Engineer: The target is the flagellar assembly factor FliW from Sporolactobacillaceae: MITINTKYFGIADIEKDEIIHFQTGLPGFPDEREFVFMPLERNSPYEIMQSTKTPAVAFVTVSPFLIFKDYEIDINDQTTKQLQLKAAKDASVYTILTLKEPFAESTANLVAPVIVHHHKQLGKQVVLEKTDYHTKHPILQEDPEKEGRHADTHKKVK

The starting minibinder is: ELKKIIGLKEFLEAKKEIHGGSKVVDEVVEIIEEVEEEGDEELYELYIELMELLYIDDPDEMAEKLKEIAKKYSDFDLSSMKKFLKKNQ

Backbone model:
């Protein structure tokens, strides 16, 4: 167990087996290599991806499958090896939100999912190449007639 | 294993494993799968409510909320949801 300072919850006690290691950091944060995922509130599908080292570095995340049922990613061989993934079920997929007021207007970055192997405690943010997904996908769907188009997308597998 | 593709199906299988074989989780997943197969855009709000249930830690609380949802959307002809209601009455 360790005690950390967090951006949204003050001081928190976390177990060492909850710490996810990002071997090369994140795009734009190369020195941030340790994160923990904490529910935004009890039973919330929204989680805080909190740096264990830098309290101000925290991202609100949601599973893309909650906000876009047709979301699909093809994980390349390098990422599979880096995260020690043996099956798709080994991977948890998170998307980072751009927060808005009100919260319902927030958007998710579907272009750069965060992939986590919780049992191995390994994570990586992957930037999808040649995708028609959006970096600011709305988390609230107001017009279901248009959700199946993927914003004029053709899913590309690398 | 065979595929490196991660979509809704793989997400739902992972949720069933995390909950350790909970019967209510299996029932929620079954209803989600039926809703997805129907492809009816009118069921999108039901889809969201069902997905949110998978984040409830307490299976008794999940079951109570599923009951509320099943009543709210009872006008739709969803066999898995009707099966759940019949078992719990």

Analyst: All structures and binding outcomes here are computed predictions, presumably reasonable but not measured.

Engineer: Binder Leu2 has no steady contact, and Gly7 grazes target Phe65 and Tyr71. Is L2N with G7S a help, a hindrance or neither?

Analyst: A predicted help, so both carry forward. Asn2 grazes target Asp77 and Thr80, Ser7 additionally brushes target Glu72, and binder Leu8 settles against target Phe65. Serine may steady the loop, though either edit could be responsible.

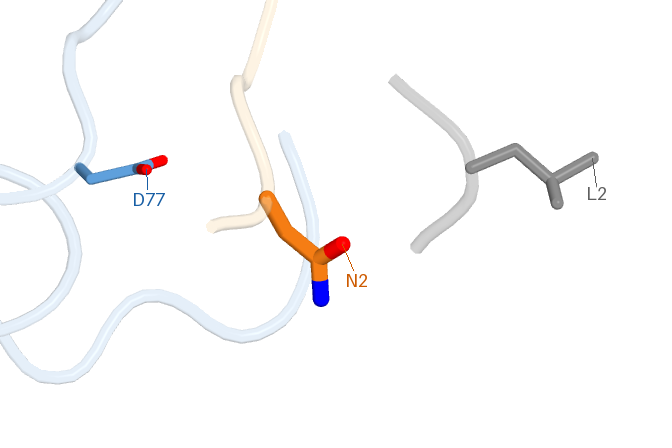
L2N near target Asp77, with the old binder overlaid on the new pose, the old side chain gray, the new orange and the target blue. Throughout, dashed lines are the polar contacts of just the one model drawn; the text counts only contacts that most of the models share.

Engineer: Binder Glu41 has no steady partner, and Glu52 skims target Pro45 and Leu66. What is expected of E41M with E52D?

Analyst: Likely impaired binding relative to the best design so far. The binder sits differently, with Met41 against target Phe29, Val57 and Phe59, and Asp52 hydrogen-bonding to target Thr135. Methionine may favor a competing hydrophobic patch.

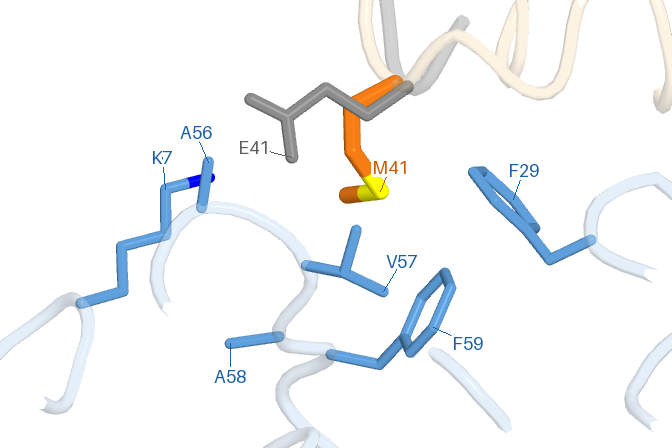
E41M near target Phe29, Val57 and Phe59, with the old binder overlaid on the new pose.

Engineer: Binder Glu1 lacks steady contacts, while Phe11 rests against target Phe65. Which way does binding move with E1K and F11L?

Analyst: Sharply downward, in the prediction. No reliable placement emerges. Losing the aromatic pairing is a plausible cause, but F11L is not isolated.

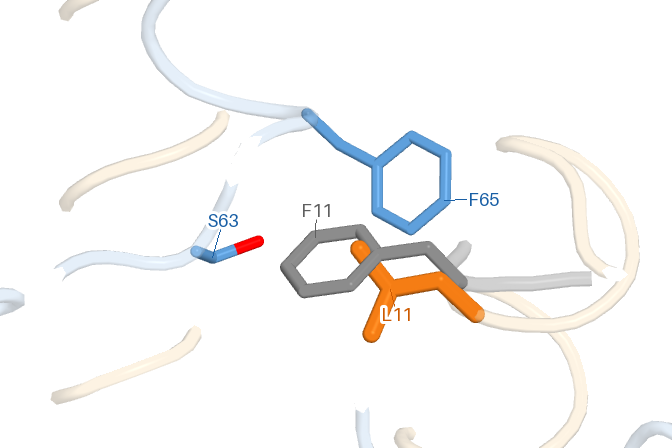
F11L near target Ser63 and Phe65.

Engineer: Binder Ala14 grazes target Lys89, and Glu41 remains unpartnered. Does A14S with E41K strengthen, weaken or preserve binding?

Analyst: Weakens it, by this estimate. Ser14 keeps the light contact. Binder Lys41 and Glu36 gain salt bridges to target Asp143 and Lys69, respectively, and binder Tyr44 meets target Pro144. These gains leave the decline unexplained.

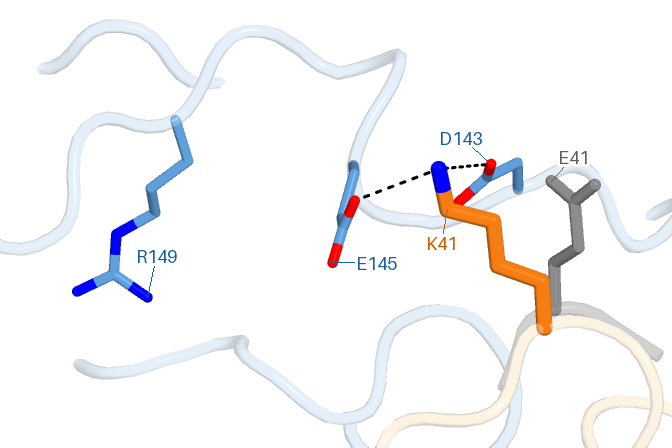
E41K near target Asp143, Glu145 and Arg149.

Engineer: Binder Ile5 lies against target Glu72 and Asp74, while Glu1 is free. After E1N and I5F, does the binder attach better?

Analyst: No, it is predicted to attach about as before. Phe5 keeps only Glu72, while Asn1 brushes target Asp77 and binder Lys3 gains a backbone hydrogen bond to it. These changes may cancel, and neither edit is kept.

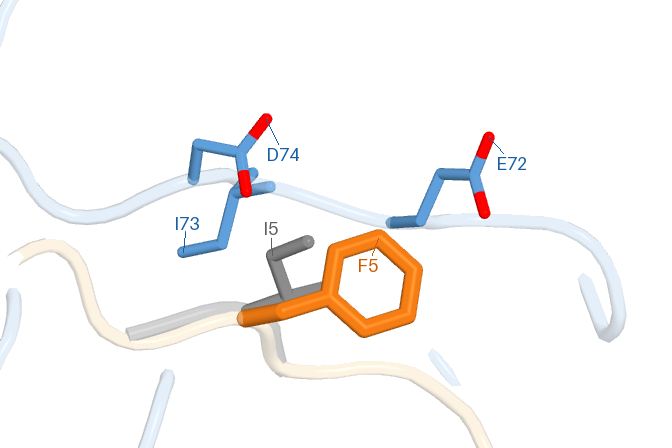
I5F near target Glu72, Ile73 and Asp74.

Engineer: Binder Glu17 forms a salt bridge with target Lys89, and Ile56 touches target Asn43. What is your verdict on E17Q with I56L?

Analyst: A large predicted hindrance. Leu56 still touches Asn43, but neutral Gln17 loses its partner, making the missing charge pair the likelier cause.

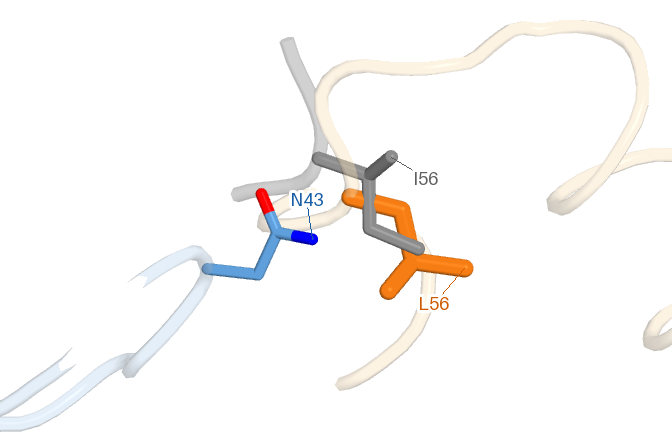
I56L near target Asn43.

Engineer: Binder Glu36 sits near target Asp70, and Gly39 has no steady contact. How does E36A with G39N compare with the best design so far?

Analyst: Binding is expected to improve, and both carry forward. Ala36 makes a backbone hydrogen bond to target Lys69, and Asn39 grazes target Lys146. Binder Tyr44 gains target Leu140, while binder Leu8 leaves target Phe65. Relieving repulsion between two acids probably contributes, though the edits are not separated.

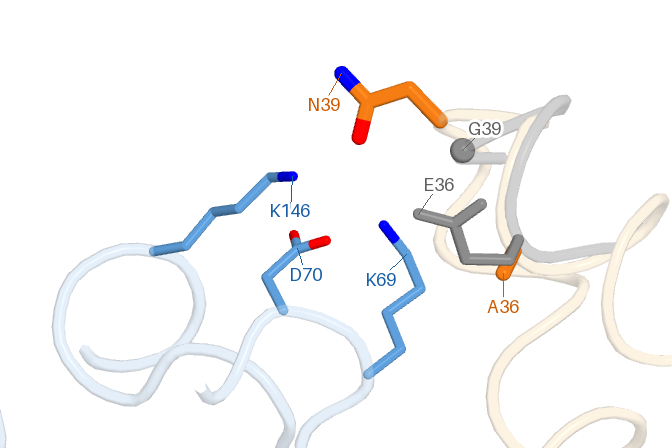
E36A and G39N near target Lys69, Asp70 and Lys146.

Engineer: Binder Glu37 and Lys83 have no lasting target contacts. Which direction does binding take with E37K and K83E?

Analyst: No predicted change, so neither is kept. Both new residues also lack partners, which probably makes the charge reversals tolerable.

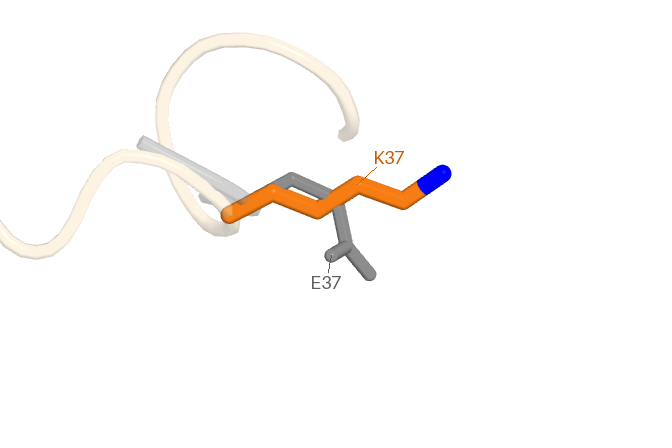
E37K, with no target residue close enough to draw.

Engineer: Binder Ala14 now lacks steady contacts, as does Lys87. What is your estimate for A14S with K87R?

Analyst: Binding is preserved, as modelled, and neither is kept. Neither new residue engages the target. This hints that E41K drove the earlier decline, although the surrounding design differs.

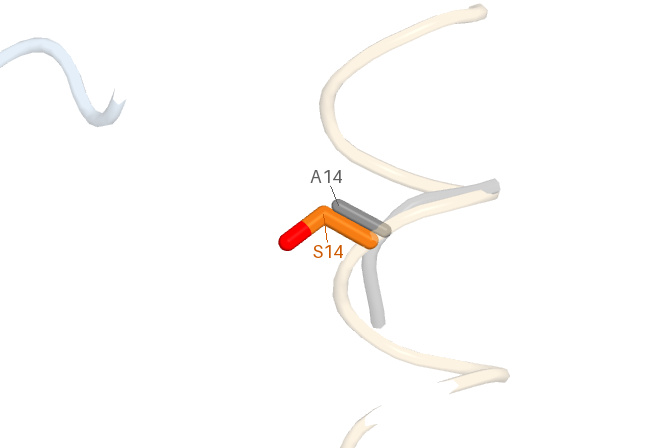
A14S, with no target residue close enough to draw.

Engineer: Binder Lys4 pairs backbones with target Ile75 and touches it, Thr80, Leu85, Lys86 and Ala87. Does K4F, with K83E away from the contacts, improve attachment?

Analyst: No, predicted attachment is similar. Phe4 keeps the backbone bond and trades packing against target Ile75 for Ala88. Glu83 stays free, and binder Ile5 loses target Asp74. The backbone may matter most here.

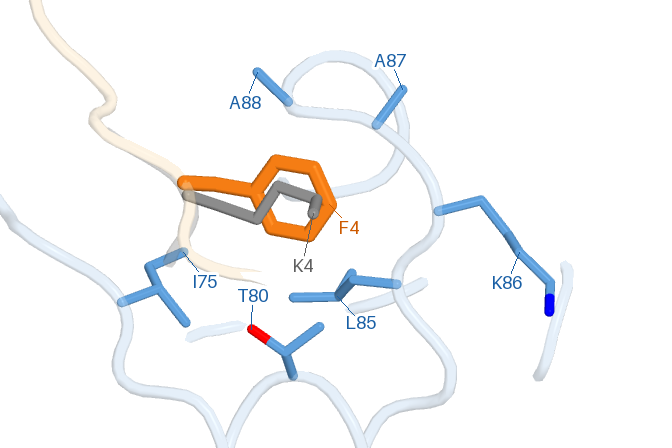
K4F near target Ile75, Thr80 and Leu85 through Ala88.

Engineer: Does K4H at that same position help or hinder, alongside E45D at the binder's unpartnered Glu45?

Analyst: Neither, really, in the prediction. His4 retains the backbone bond and target Thr80, Lys86 and Ala87. Asp45 stays free, and binder Ile5 again loses target Asp74. Backbone pairing seems to tolerate several side chains, and Lys4 stays.

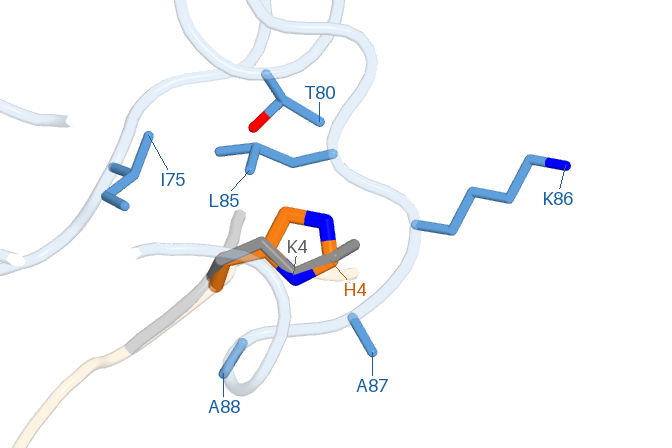
K4H near target Ile75, Thr80 and Leu85 through Ala88.

Engineer: Binder Ser7 skims target Phe65, Tyr71 and Glu72, and Ile48 grazes target Leu66. What is expected of S7N with I48A?

Analyst: Likely comparable binding, so neither is adopted. Asn7 hydrogen-bonds to Glu72, and Ala48 still grazes Leu66. Binder Leu8 regains target Phe65, but binder Tyr44 loses target Leu140, perhaps offsetting the gains.

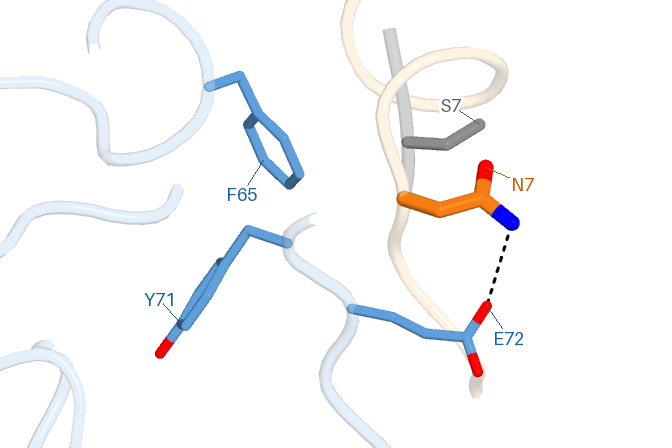
S7N near target Phe65, Tyr71 and Glu72.

Engineer: Binder Ile6 pairs backbones with target Ile73 and nestles among it, Phe65, Ile75, Ala88 and Val93. Binder Phe11 touches target Ser63 and Phe65. Where do I6A and F11T send binding?

Analyst: Steeply downward, as computed. The binder has no dependable pose. Shrinking both side chains probably leaves this hydrophobic patch uncovered, though their shares are unknown.

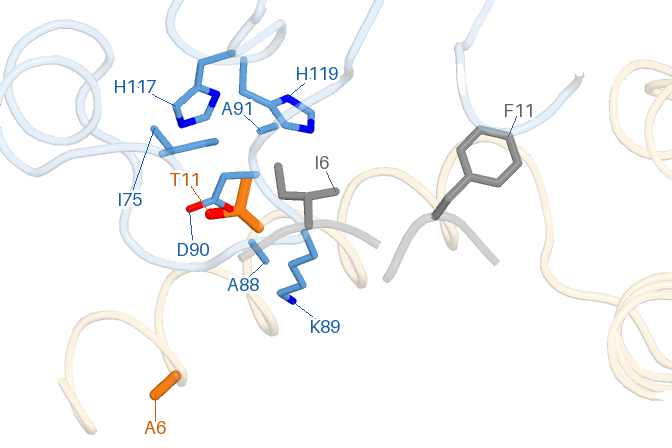
I6A and F11T overlaid on the earlier pose, near target Ile75, Ala88, Lys89 and Ala91.

Engineer: Binder Tyr47 hydrogen-bonds to target Phe65's backbone and leans on target Lys69. Binder Glu61 forms a salt bridge with target Arg42. Does Y47E with E61K strengthen, weaken or preserve binding?

Analyst: Weakens it greatly, by this estimate. The pose shifts, Glu47 merely brushes Lys69, and Lys61 has no partner. Binder Phe11 and Tyr44 lose target Ser63 and Glu142, respectively. Losing the tyrosine and putting a positive charge near arginine could both contribute.

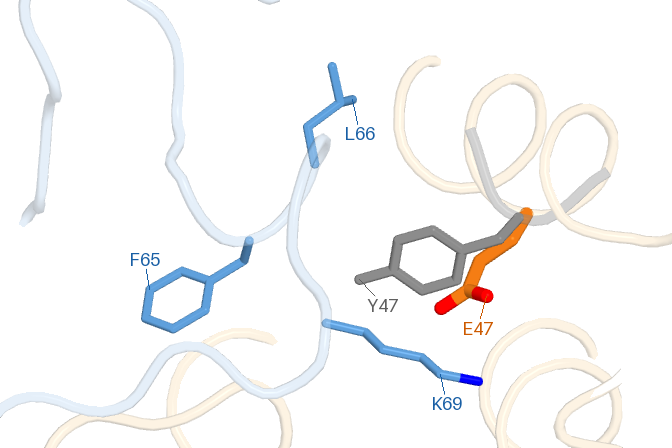
Y47E near target Phe65, Leu66 and Lys69.

Engineer: Binder Asn2 now has no steady contact. Binder Tyr44 hydrogen-bonds to the target backbone at Ile67 and Gln141 and lies along Leu140 through Glu142. Is attachment better after N2L and Y44R?

Analyst: No, it is modelled as about the same, and neither is kept. Arg44 bonds to the target backbone at Ile67 and Ile139, and Leu2 gains a backbone bond to target Asp77. These bonds may compensate for the lost ring packing.

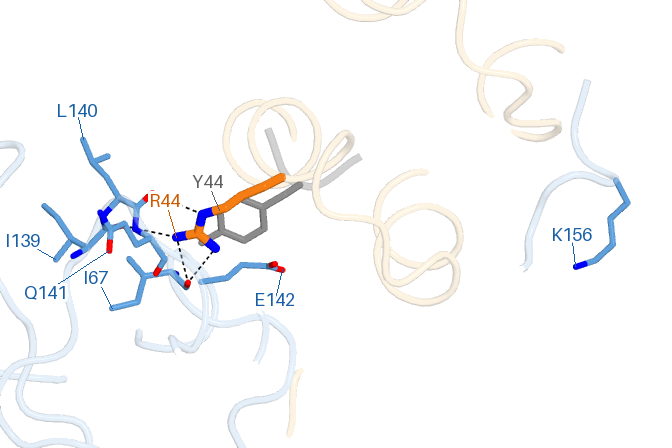
Y44R near target Ile67 and Ile139 through Glu142.

Engineer: Binder Glu41 now touches target Lys146 near the like-charged Glu147, and binder Glu52 skims target Pro45 and Leu66. Your verdict on E41I with E52L?

Analyst: A predicted hindrance. Leu52 packs against both neighbors and binder Leu8 regains target Phe65, but Ile41 loses contact and binder Ile5 leaves target Asp74. Every design replacing Glu41 fares worse, suggesting it matters, though always with a second edit and without a shared explanation in the contacts.

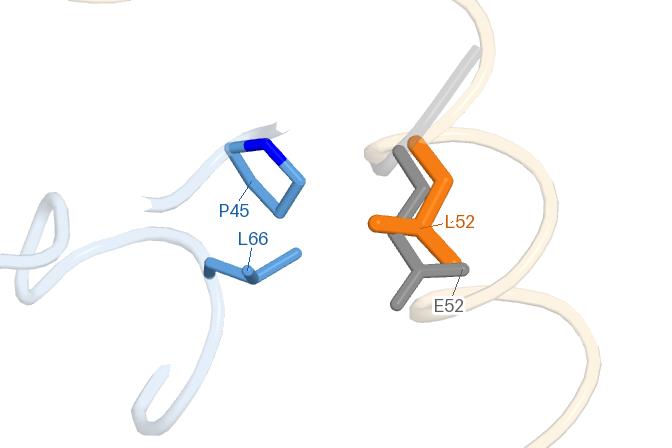
E52L near target Pro45 and Leu66.

Engineer: Binder Ser7 still brushes target Phe65, Tyr71 and Glu72, and Ile48 brushes target Leu66. Which way does binding go with S7L and I48F?

Analyst: Far downward, in the prediction. No trustworthy pose appears. Since asparagine and alanine are tolerated there, one or both sites may lack room for a bulkier hydrophobic group.

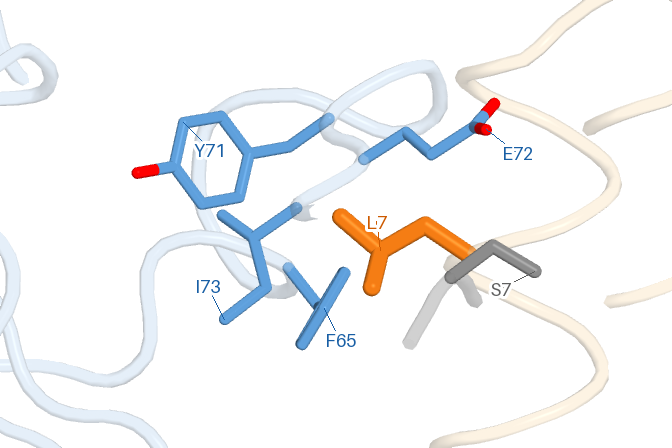
S7L overlaid on the earlier pose, near target Phe65, Tyr71, Glu72 and Ile73.

Engineer: Which design is best overall?

Analyst: The one carrying L2N, G7S, E36A and G39N, predicted to bind far better than the start, with a confidently modelled interface: ENKKIISLKEFLEAKKEIHGGSKVVDEVVEIIEEVAEENDEELYELYIELMELLYIDDPDEMAEKLKEIAKKYSDFDLSSMKKFLKKNQ

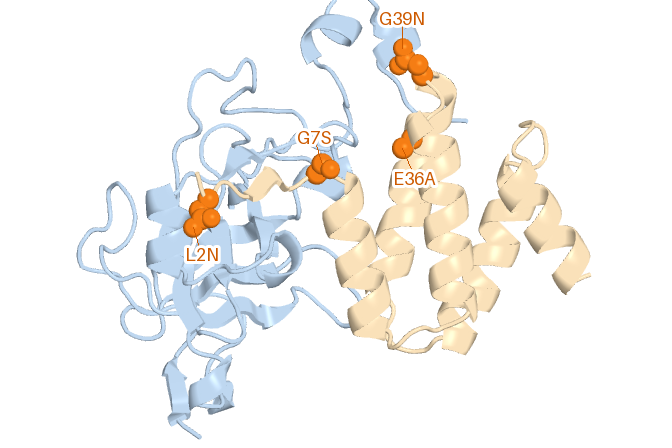
The final complex, with the target pale blue, the binder pale orange and side chains differing from the start as orange spheres.

Engineer: What does this target want from a binder?

Analyst: The predictions favor hydrophobic cover around target Phe65, supplied by binder Ile6, Phe11 and the untested Met51. Binder positions 4 and 6 pair backbones with target Ile75 and Ile73, and position 4 accepts varied side chains. Binder Tyr47, and tyrosine or arginine at 44, offer hydrogen bonds to the target backbone.

They also favor binder acids facing target bases: Glu17 toward Lys89, and Asp57 and Glu61 toward Arg42. On the binder, keep Glu41, prefer alanine to an acid at 36, and use a modest polar residue at 7. Avoid shrinking the hydrophobic anchors, breaking those salt bridges, or adding hydrophobic bulk at 7 and 48 together. Because the edits come in pairs, each single-position preference remains an inference.